Mutating a nanobody against a fungal ubiquitin-like domain

The starting design is a 119-residue nanobody that sits across the β-sheet face and neighbouring loops of its target, a ubiquitin-like domain-containing protein from the sordariomyceta. All structures and binding effects described here are computed, not measured.

Target sequence: MLIKVRTLTGKEIELDVEADNKIERVKEKVEEKEGIPPVQQRLIYGGKQMADDKLVQDYDLEPGATLHLVLALRGGI

Starting nanobody: ELQLVESGGGLVQAGGSLTVSCAASGFTSGILVEGWSRQAPGKERELVAAIFSDGSTYYADTVKGRFTISRDNAKNTLYLQMNSLKPEDTAMYYCAKLVFRGGRDYEYWGQGTQVTVSG

A model of the two together, with the target as the first chain:
Amino acid sequence: MLIKVRTLTGKEIELDVEADNKIERVKEKVEEKEGIPPVQQRLIYGGKQMADDKLVQDYDLEPGATLHLVLALRGGI
Amino acid sequence: ELQLVESGGGLVQAGGSLTVSCAASGFTSGILVEGWSRQAPGKERELVAAIFSDGSTYYADTVKGRFTISRDNAKNTLYLQMNSLKPEDTAMYYCAKLVFRGGRDYEYWGQGTQVTVSG
């Protein structure tokens, strides 16, 4: 399933994700394209921050959905 | 209609300080994140600082320790306090907000305010 990830800089990337992927895996795919470590990523969809241990299917994403990526402080550091 | 208006930009000498503001009109609720991005001539726009609805913050490594993001909810105004300014901080500074309303996420941008740091 192809989705879009958009940043607060106006940049947009395309990801191929599976319904059974964890959000942690989605963040790893972002890292592969952008070099941003998953711990620095917050993904937002439908008014919610996406949790790492949830699945893509838990958020009812459709093909072409836009996720919003915002960089965040590293947790616990 | 939600509108974002930046202000407070100007010319400042290296080592100086400046505060830029982003006033929101028509804005009431649903903010997920607010932030400042900047674009220097010939460069891509970069995220400088953000504040999330849970109160947590982000700062780019290039500004960490020098810039502070804050908001005044009573005035619907977002601030960026910039200290120890350097010539490389010269850019157009844009306010942005991600808002959840009507079951959708919306991205709002201001027109920008110019900050010029002379060495």

Numbering is sequential along each chain. The nanobody's CDR1 touches target Leu8, Gly47 and Val70, while CDR2 covers target Arg42 and Val70 to Ala72. CDR3 reaches from the target's Gly46–Gly47 turn across Ile44 and His68 to Arg6, and framework residues meet target Leu8 and Thr9.

The first candidate, Asp105Thr in CDR3, is predicted to diminish binding. Asp105 hydrogen-bonds to the backbone of target Gly46 and Gly47 and rests against His68, whereas the threonine variant cannot be placed reliably. A carboxylate probably suits the exposed backbone of this turn better than a small neutral side chain.

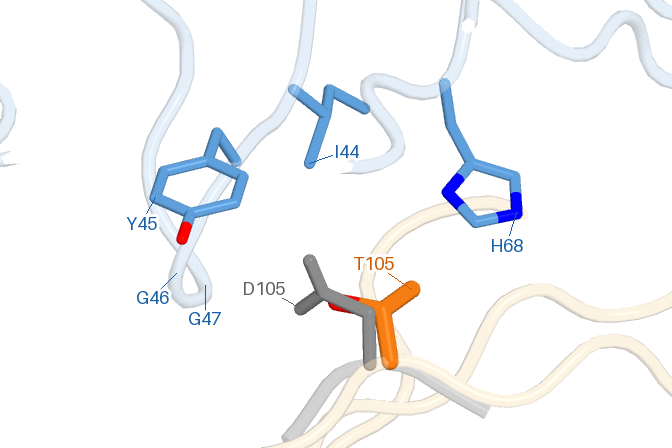
Asp105Thr near target Gly46, Gly47 and His68, with the old side chain gray, the new one orange and target residues blue. Each close-up shows one of several predicted models, with close polar atoms joined by dashes; some don't hold up in repeat predictions, and the text doesn't count them.

Phe52Trp, in CDR2, outperforms the starting design in silico and becomes the running best. Phenylalanine touches target Arg42 and Val70. The larger indole also reaches Ile44, Leu71 and Ala72 and donates a hydrogen bond to the Leu71 backbone, while binder Thr57 gains a main-chain hydrogen bond with target Leu73. These gains apparently outweigh packing lost at target Arg6 and Leu8.

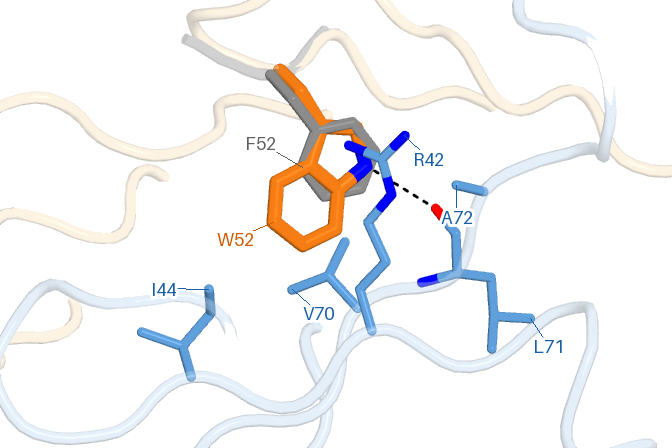
Phe52Trp among target Arg42, Ile44, Val70, Leu71 and Ala72.

Val33Tyr + Tyr59Val, in CDR1 and CDR2, underperforms the running best in silico. Tyr33 adds target Leu8 to valine's contact with Val70, but binder Trp52 loses target Ala72. Either residue at position 59 only grazes target Leu73. The bulkier Tyr33 may displace CDR2, though the two mutations' effects cannot be separated.

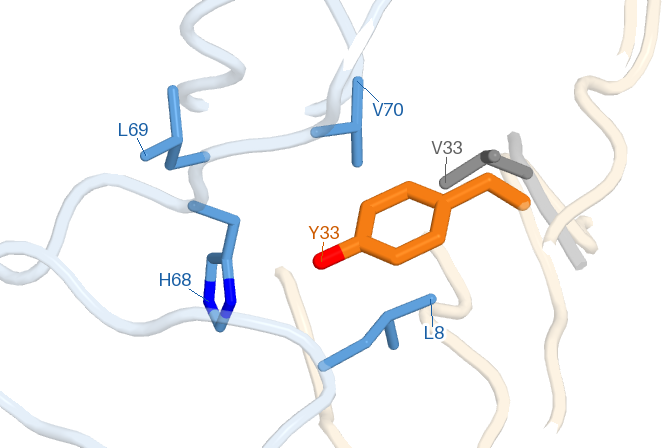
Val33Tyr beside target Leu8, His68 and Val70.

Phe100Leu, in CDR3, is predicted to diminish binding sharply. The phenyl ring lies against target Gly46 and Gly47, and with leucine no dependable binding mode emerges. Glycines leave their backbone exposed, and a flat ring plausibly covers it better than a branched chain.

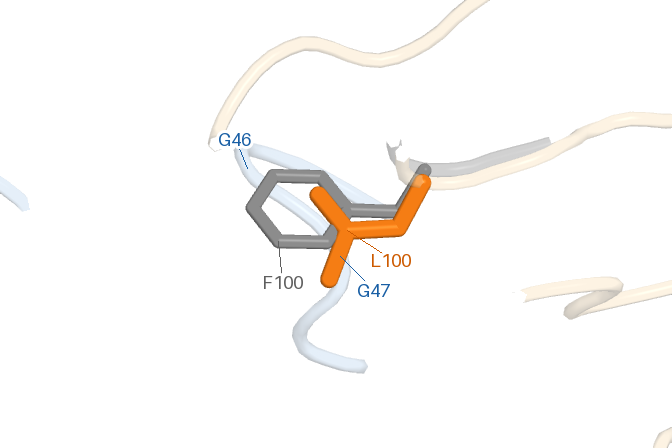
Phe100Leu at target Gly46 and Gly47.

Phe100Gln + Asp105Val underperforms by a wide margin in silico. Both the ring and the carboxylate that hold the target's glycine turn are removed, and the nanobody's position becomes uncertain. This agrees with the single mutations at these sites.

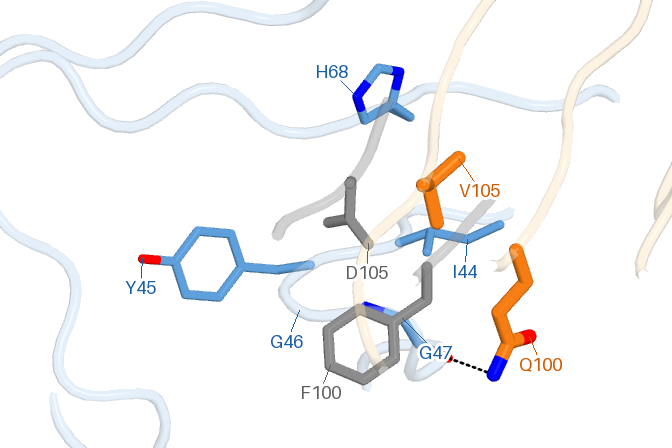
Phe100Gln + Asp105Val near target Gly46, Gly47 and His68.

With Trp52Tyr, predicted binding diminishes. Tyrosine keeps the hydrogen bond to target Leu71 and the contacts with Arg42 and Val70, but no longer packs against Ile44, Leu71 or Ala72. The bond between binder Thr57 and target Leu73 also goes. A hydrogen-bond donor alone thus seems insufficient here.

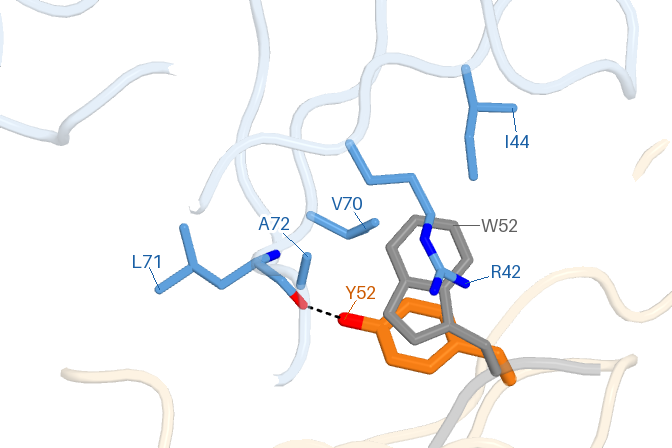
Trp52Tyr among target Arg42, Ile44, Val70, Leu71 and Ala72.

Phe100Trp underperforms in silico. The indole still covers target Gly46 and Gly47, but binder Asp105 loses its packing against Gly46. An aromatic face appears to preserve the binding mode, while the extra bulk may crowd the aspartate.

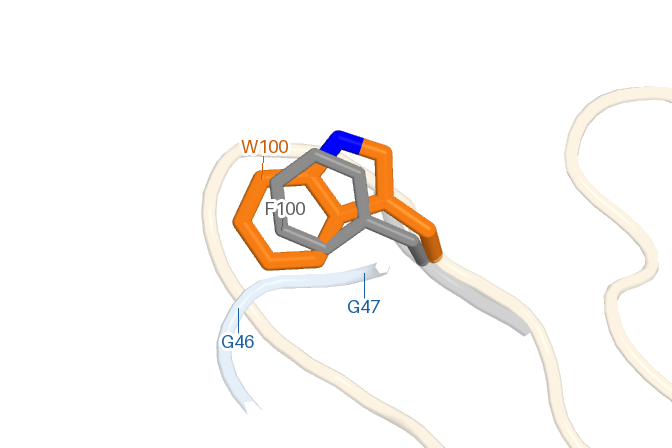
Phe100Trp at target Gly46 and Gly47.

Ala50Trp + Glu107Tyr is predicted to diminish binding greatly. Ala50 in CDR2 only brushes target Val70 and Leu71, and Glu107 in CDR3 forms a salt bridge with target Arg6. The variant has no trustworthy placement, so crowding by tryptophan and loss of the charge pair both remain possible causes.

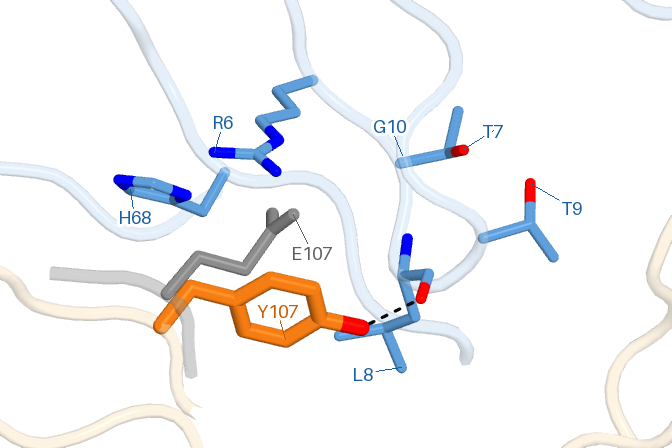
Glu107Tyr near target Arg6, Leu8 and His68.

Leu98His + Asp105Met, both in CDR3, underperforms severely in silico. Leu98 makes hydrophobic contact with target Ile44 and His68. Histidine brings polarity to that patch, and methionine cannot reproduce aspartate's hydrogen bonds to the turn. Either change could explain why no convincing complex is modelled.

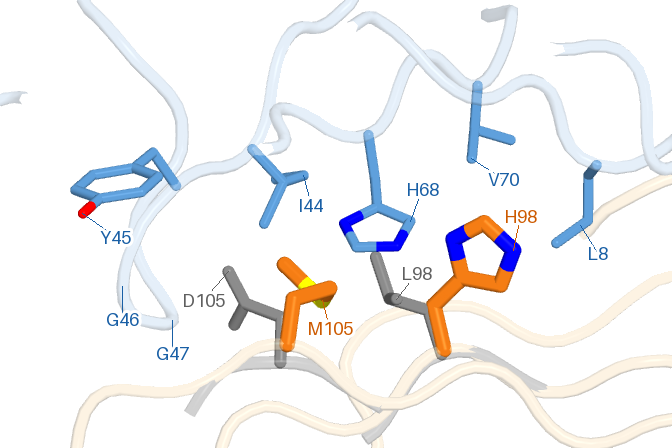
Leu98His + Asp105Met laid onto the earlier design's pose, near target Ile44, Gly46, Gly47 and His68.

Glu107Gln leaves predicted binding about the same and is not kept. Glutamine trades the salt bridge for hydrogen bonds to target Arg6, His68 and the Thr7 backbone, and packs against Arg6, Leu8 and His68. Meanwhile, framework Ser37 loses its bond to the target's Leu8 backbone. The gains and losses seem to cancel.

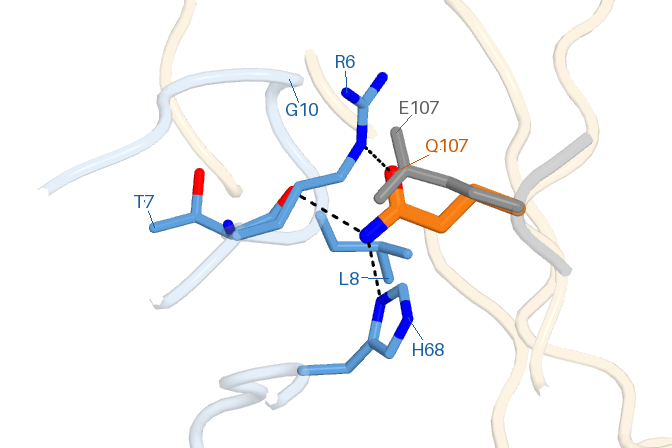
Glu107Gln near target Arg6, Thr7, Leu8 and His68.

For Leu32Ile + Leu98Arg, predicted binding diminishes steeply. In the running best, Leu32 of CDR1 touches target Ile44 and Gly47, and Leu98 also lies on Ile44. The variant cannot be positioned with confidence. Burying a charge on this hydrophobic patch is a likely cost, although the isoleucine may contribute.

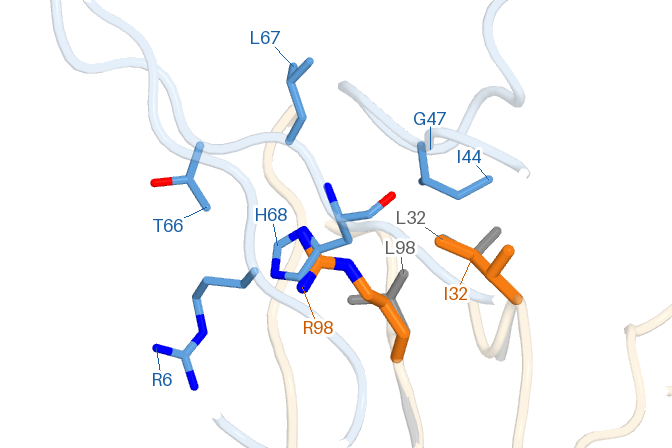
Leu32Ile + Leu98Arg laid onto the earlier design's pose, near target Arg6, Ile44, Gly47 and His68.

Gly35Tyr + Phe100Ser underperforms in silico. Tyr35 in CDR1 presses on target Leu8, which glycine scarcely reaches, but Ser100 leaves the glycine turn almost uncovered. Binder Glu107 gains packing on target Arg6, while binder Ser37 and Trp52 lose hydrogen bonds to the target backbone and framework Arg45 leaves target Thr9. Both the missing ring and the added bulk may matter.

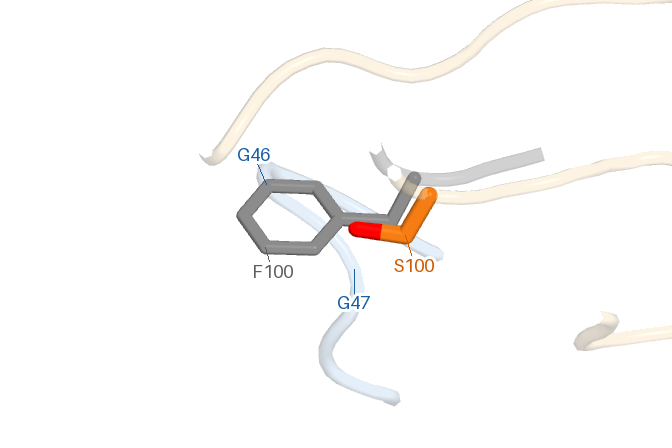
Phe100Ser at target Gly46 and Gly47.

Ser29Phe + Trp52Phe is predicted to diminish binding. Position 29 in CDR1 makes no lasting target contact in either form. Phe52 retreats to target Arg42 and Val70, and the hydrogen bonds to the Leu71 and Leu73 backbones disappear. Reversal of the earlier gain is the simplest explanation.

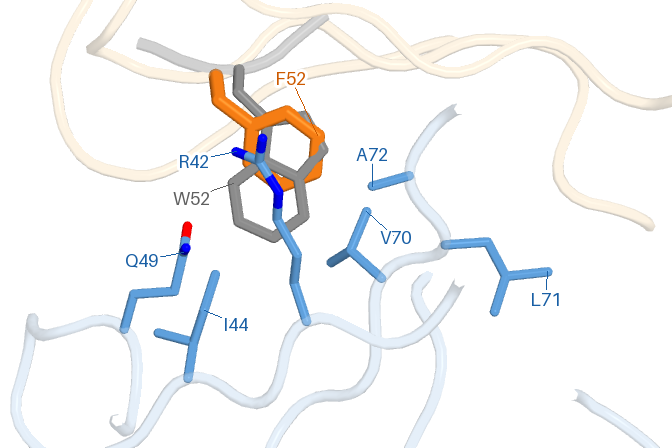
Trp52Phe among target Arg42, Ile44, Val70, Leu71 and Ala72.

Thr57Leu + Glu107Asp is predicted to boost binding, and both mutations join Trp52 in the running best. Leu57 in CDR2 retains the bond to target Leu73, which uses only main-chain atoms. Asp107 keeps the salt bridge with target Arg6 and also packs against it. The shorter acid may fit more snugly, but neither mutation is tested alone.

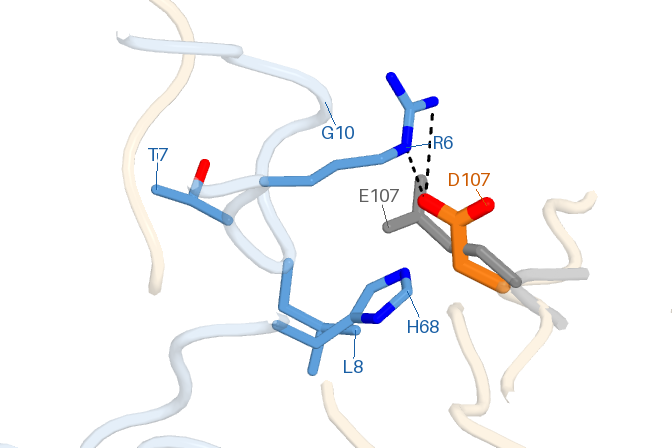
Glu107Asp near target Arg6, Leu8 and His68.

Trp52His + Ser53Asp, in CDR2, outperforms the running best in silico and replaces it. His52 gives up packing on target Ile44 and Leu71, but still touches Arg42, Val70 and Ala72, keeps the Leu71 hydrogen bond and adds one to Arg42. Target Leu8 gains contact with binder Val33 and loses it with Ser37 and Ala96. Asp53, like serine, has no persistent target contact, though its charge could complement Arg42 from a distance. The gain belongs to the pair.

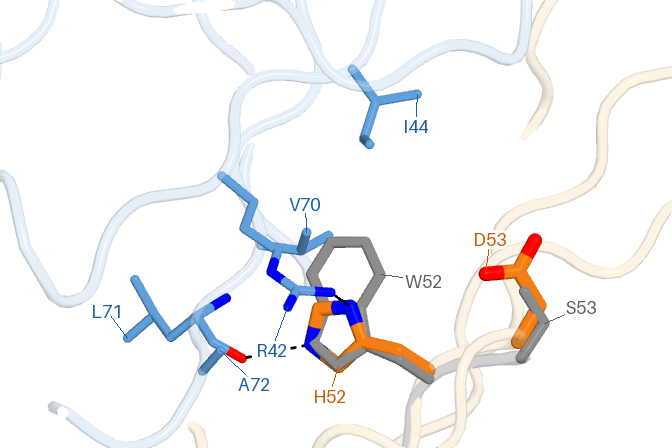
Trp52His + Ser53Asp near target Arg42, Val70, Leu71 and Ala72.

Asp54Gln, in CDR2, underperforms in silico. Aspartate forms a salt bridge with target Arg42, whereas the neutral glutamine finds no stable partner on the target. The negative charge is probably what this position contributes.

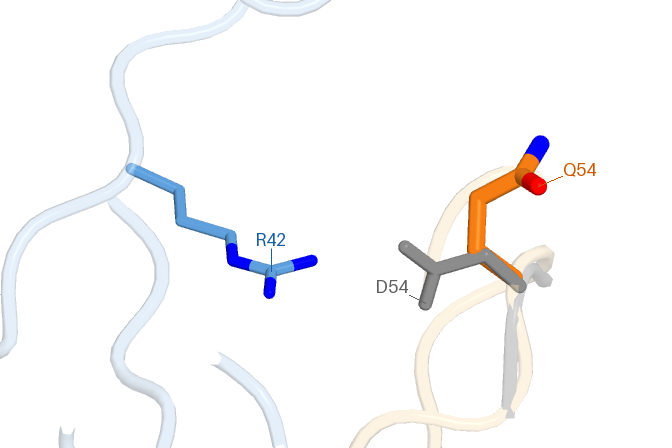
Asp54Gln beside target Arg42.

Tyr58Trp + Tyr59Asp, in CDR2, roughly matches the running best in silico and is not carried forward. Trp58 keeps tyrosine's contacts with target Leu71 and Ala72, reaches Leu73 and hydrogen-bonds to Gln40, while position 59 stays peripheral. The contacts do not explain the lack of improvement.

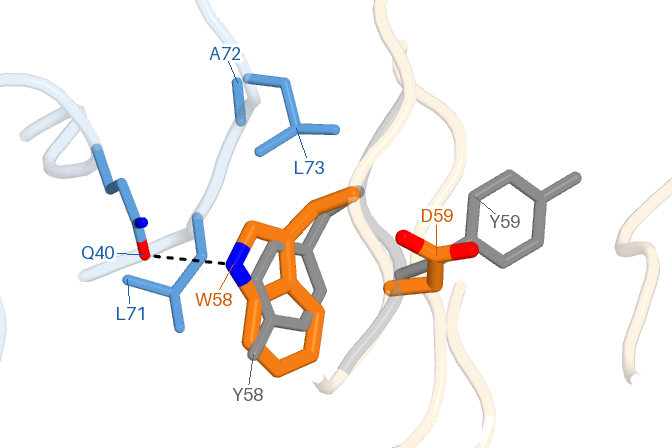
Tyr58Trp + Tyr59Asp near target Gln40, Leu71, Ala72 and Leu73.

Asp105Tyr is predicted to diminish binding drastically. Tyrosine still hydrogen-bonds to the glycine turn and packs against target Ile44, Tyr45 and His68, though no longer Gly46. Binder Leu98 loses target Ile44, binder Leu32 shifts from Gly47 to Ile44, and framework Glu44 gains a salt bridge with target Lys11. The large ring appears to disturb its neighbours' fit.

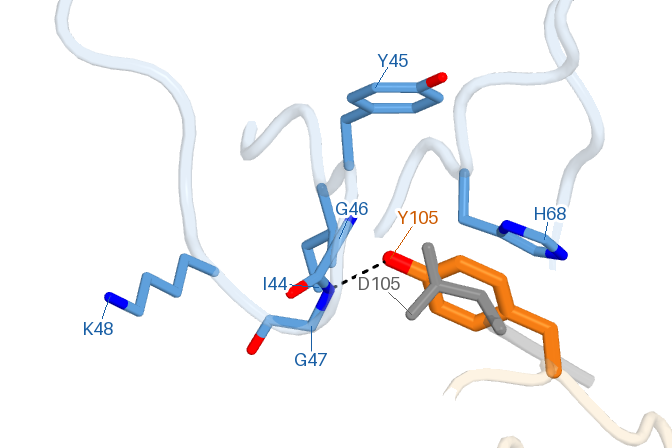
Asp105Tyr near target Ile44, Tyr45, Gly46, Gly47 and His68.

The best design overall carries Phe52His + Ser53Asp + Thr57Leu + Glu107Asp. It far outperforms the starting design in silico, and its interface is predicted with moderate confidence.

Final nanobody: ELQLVESGGGLVQAGGSLTVSCAASGFTSGILVEGWSRQAPGKERELVAAIHDDGSLYYADTVKGRFTISRDNAKNTLYLQMNSLKPEDTAMYYCAKLVFRGGRDYDYWGQGTQVTVSG

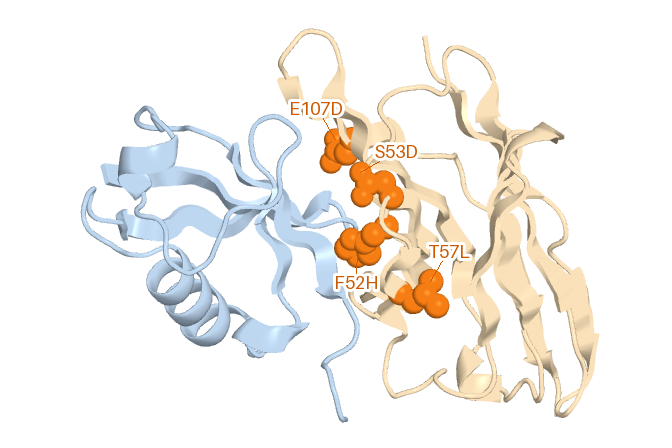
The final complex, with the target pale blue, the nanobody pale orange and side chains that differ from the start as orange spheres.

Against this target, the predictions favor a hydrophobic centre flanked by polar anchors. In CDR3, they favor Leu98 on target Ile44 and His68, with a phenyl ring at position 100 and aspartate at 105 holding the glycine turn. Binder position 107 suits a partner for target Arg6, either an acid or a hydrogen-bonding glutamine.

In CDR2, they favor Asp54 opposite target Arg42, and a ring at position 52 that both bonds to the target's Leu71 backbone and reaches Ala72, as tryptophan does and as histidine does alongside Asp53. Both preserve the main-chain bond between binder position 57 and target Leu73.

The changes to avoid are replacing binder Phe100 or Asp105, neutralizing Asp54 and, on the evidence of paired mutations only, placing polar residues at 98 or bulky ones at 33, 35 and 50. Extra contacts alone do not reliably boost predicted binding, especially when they displace existing ones.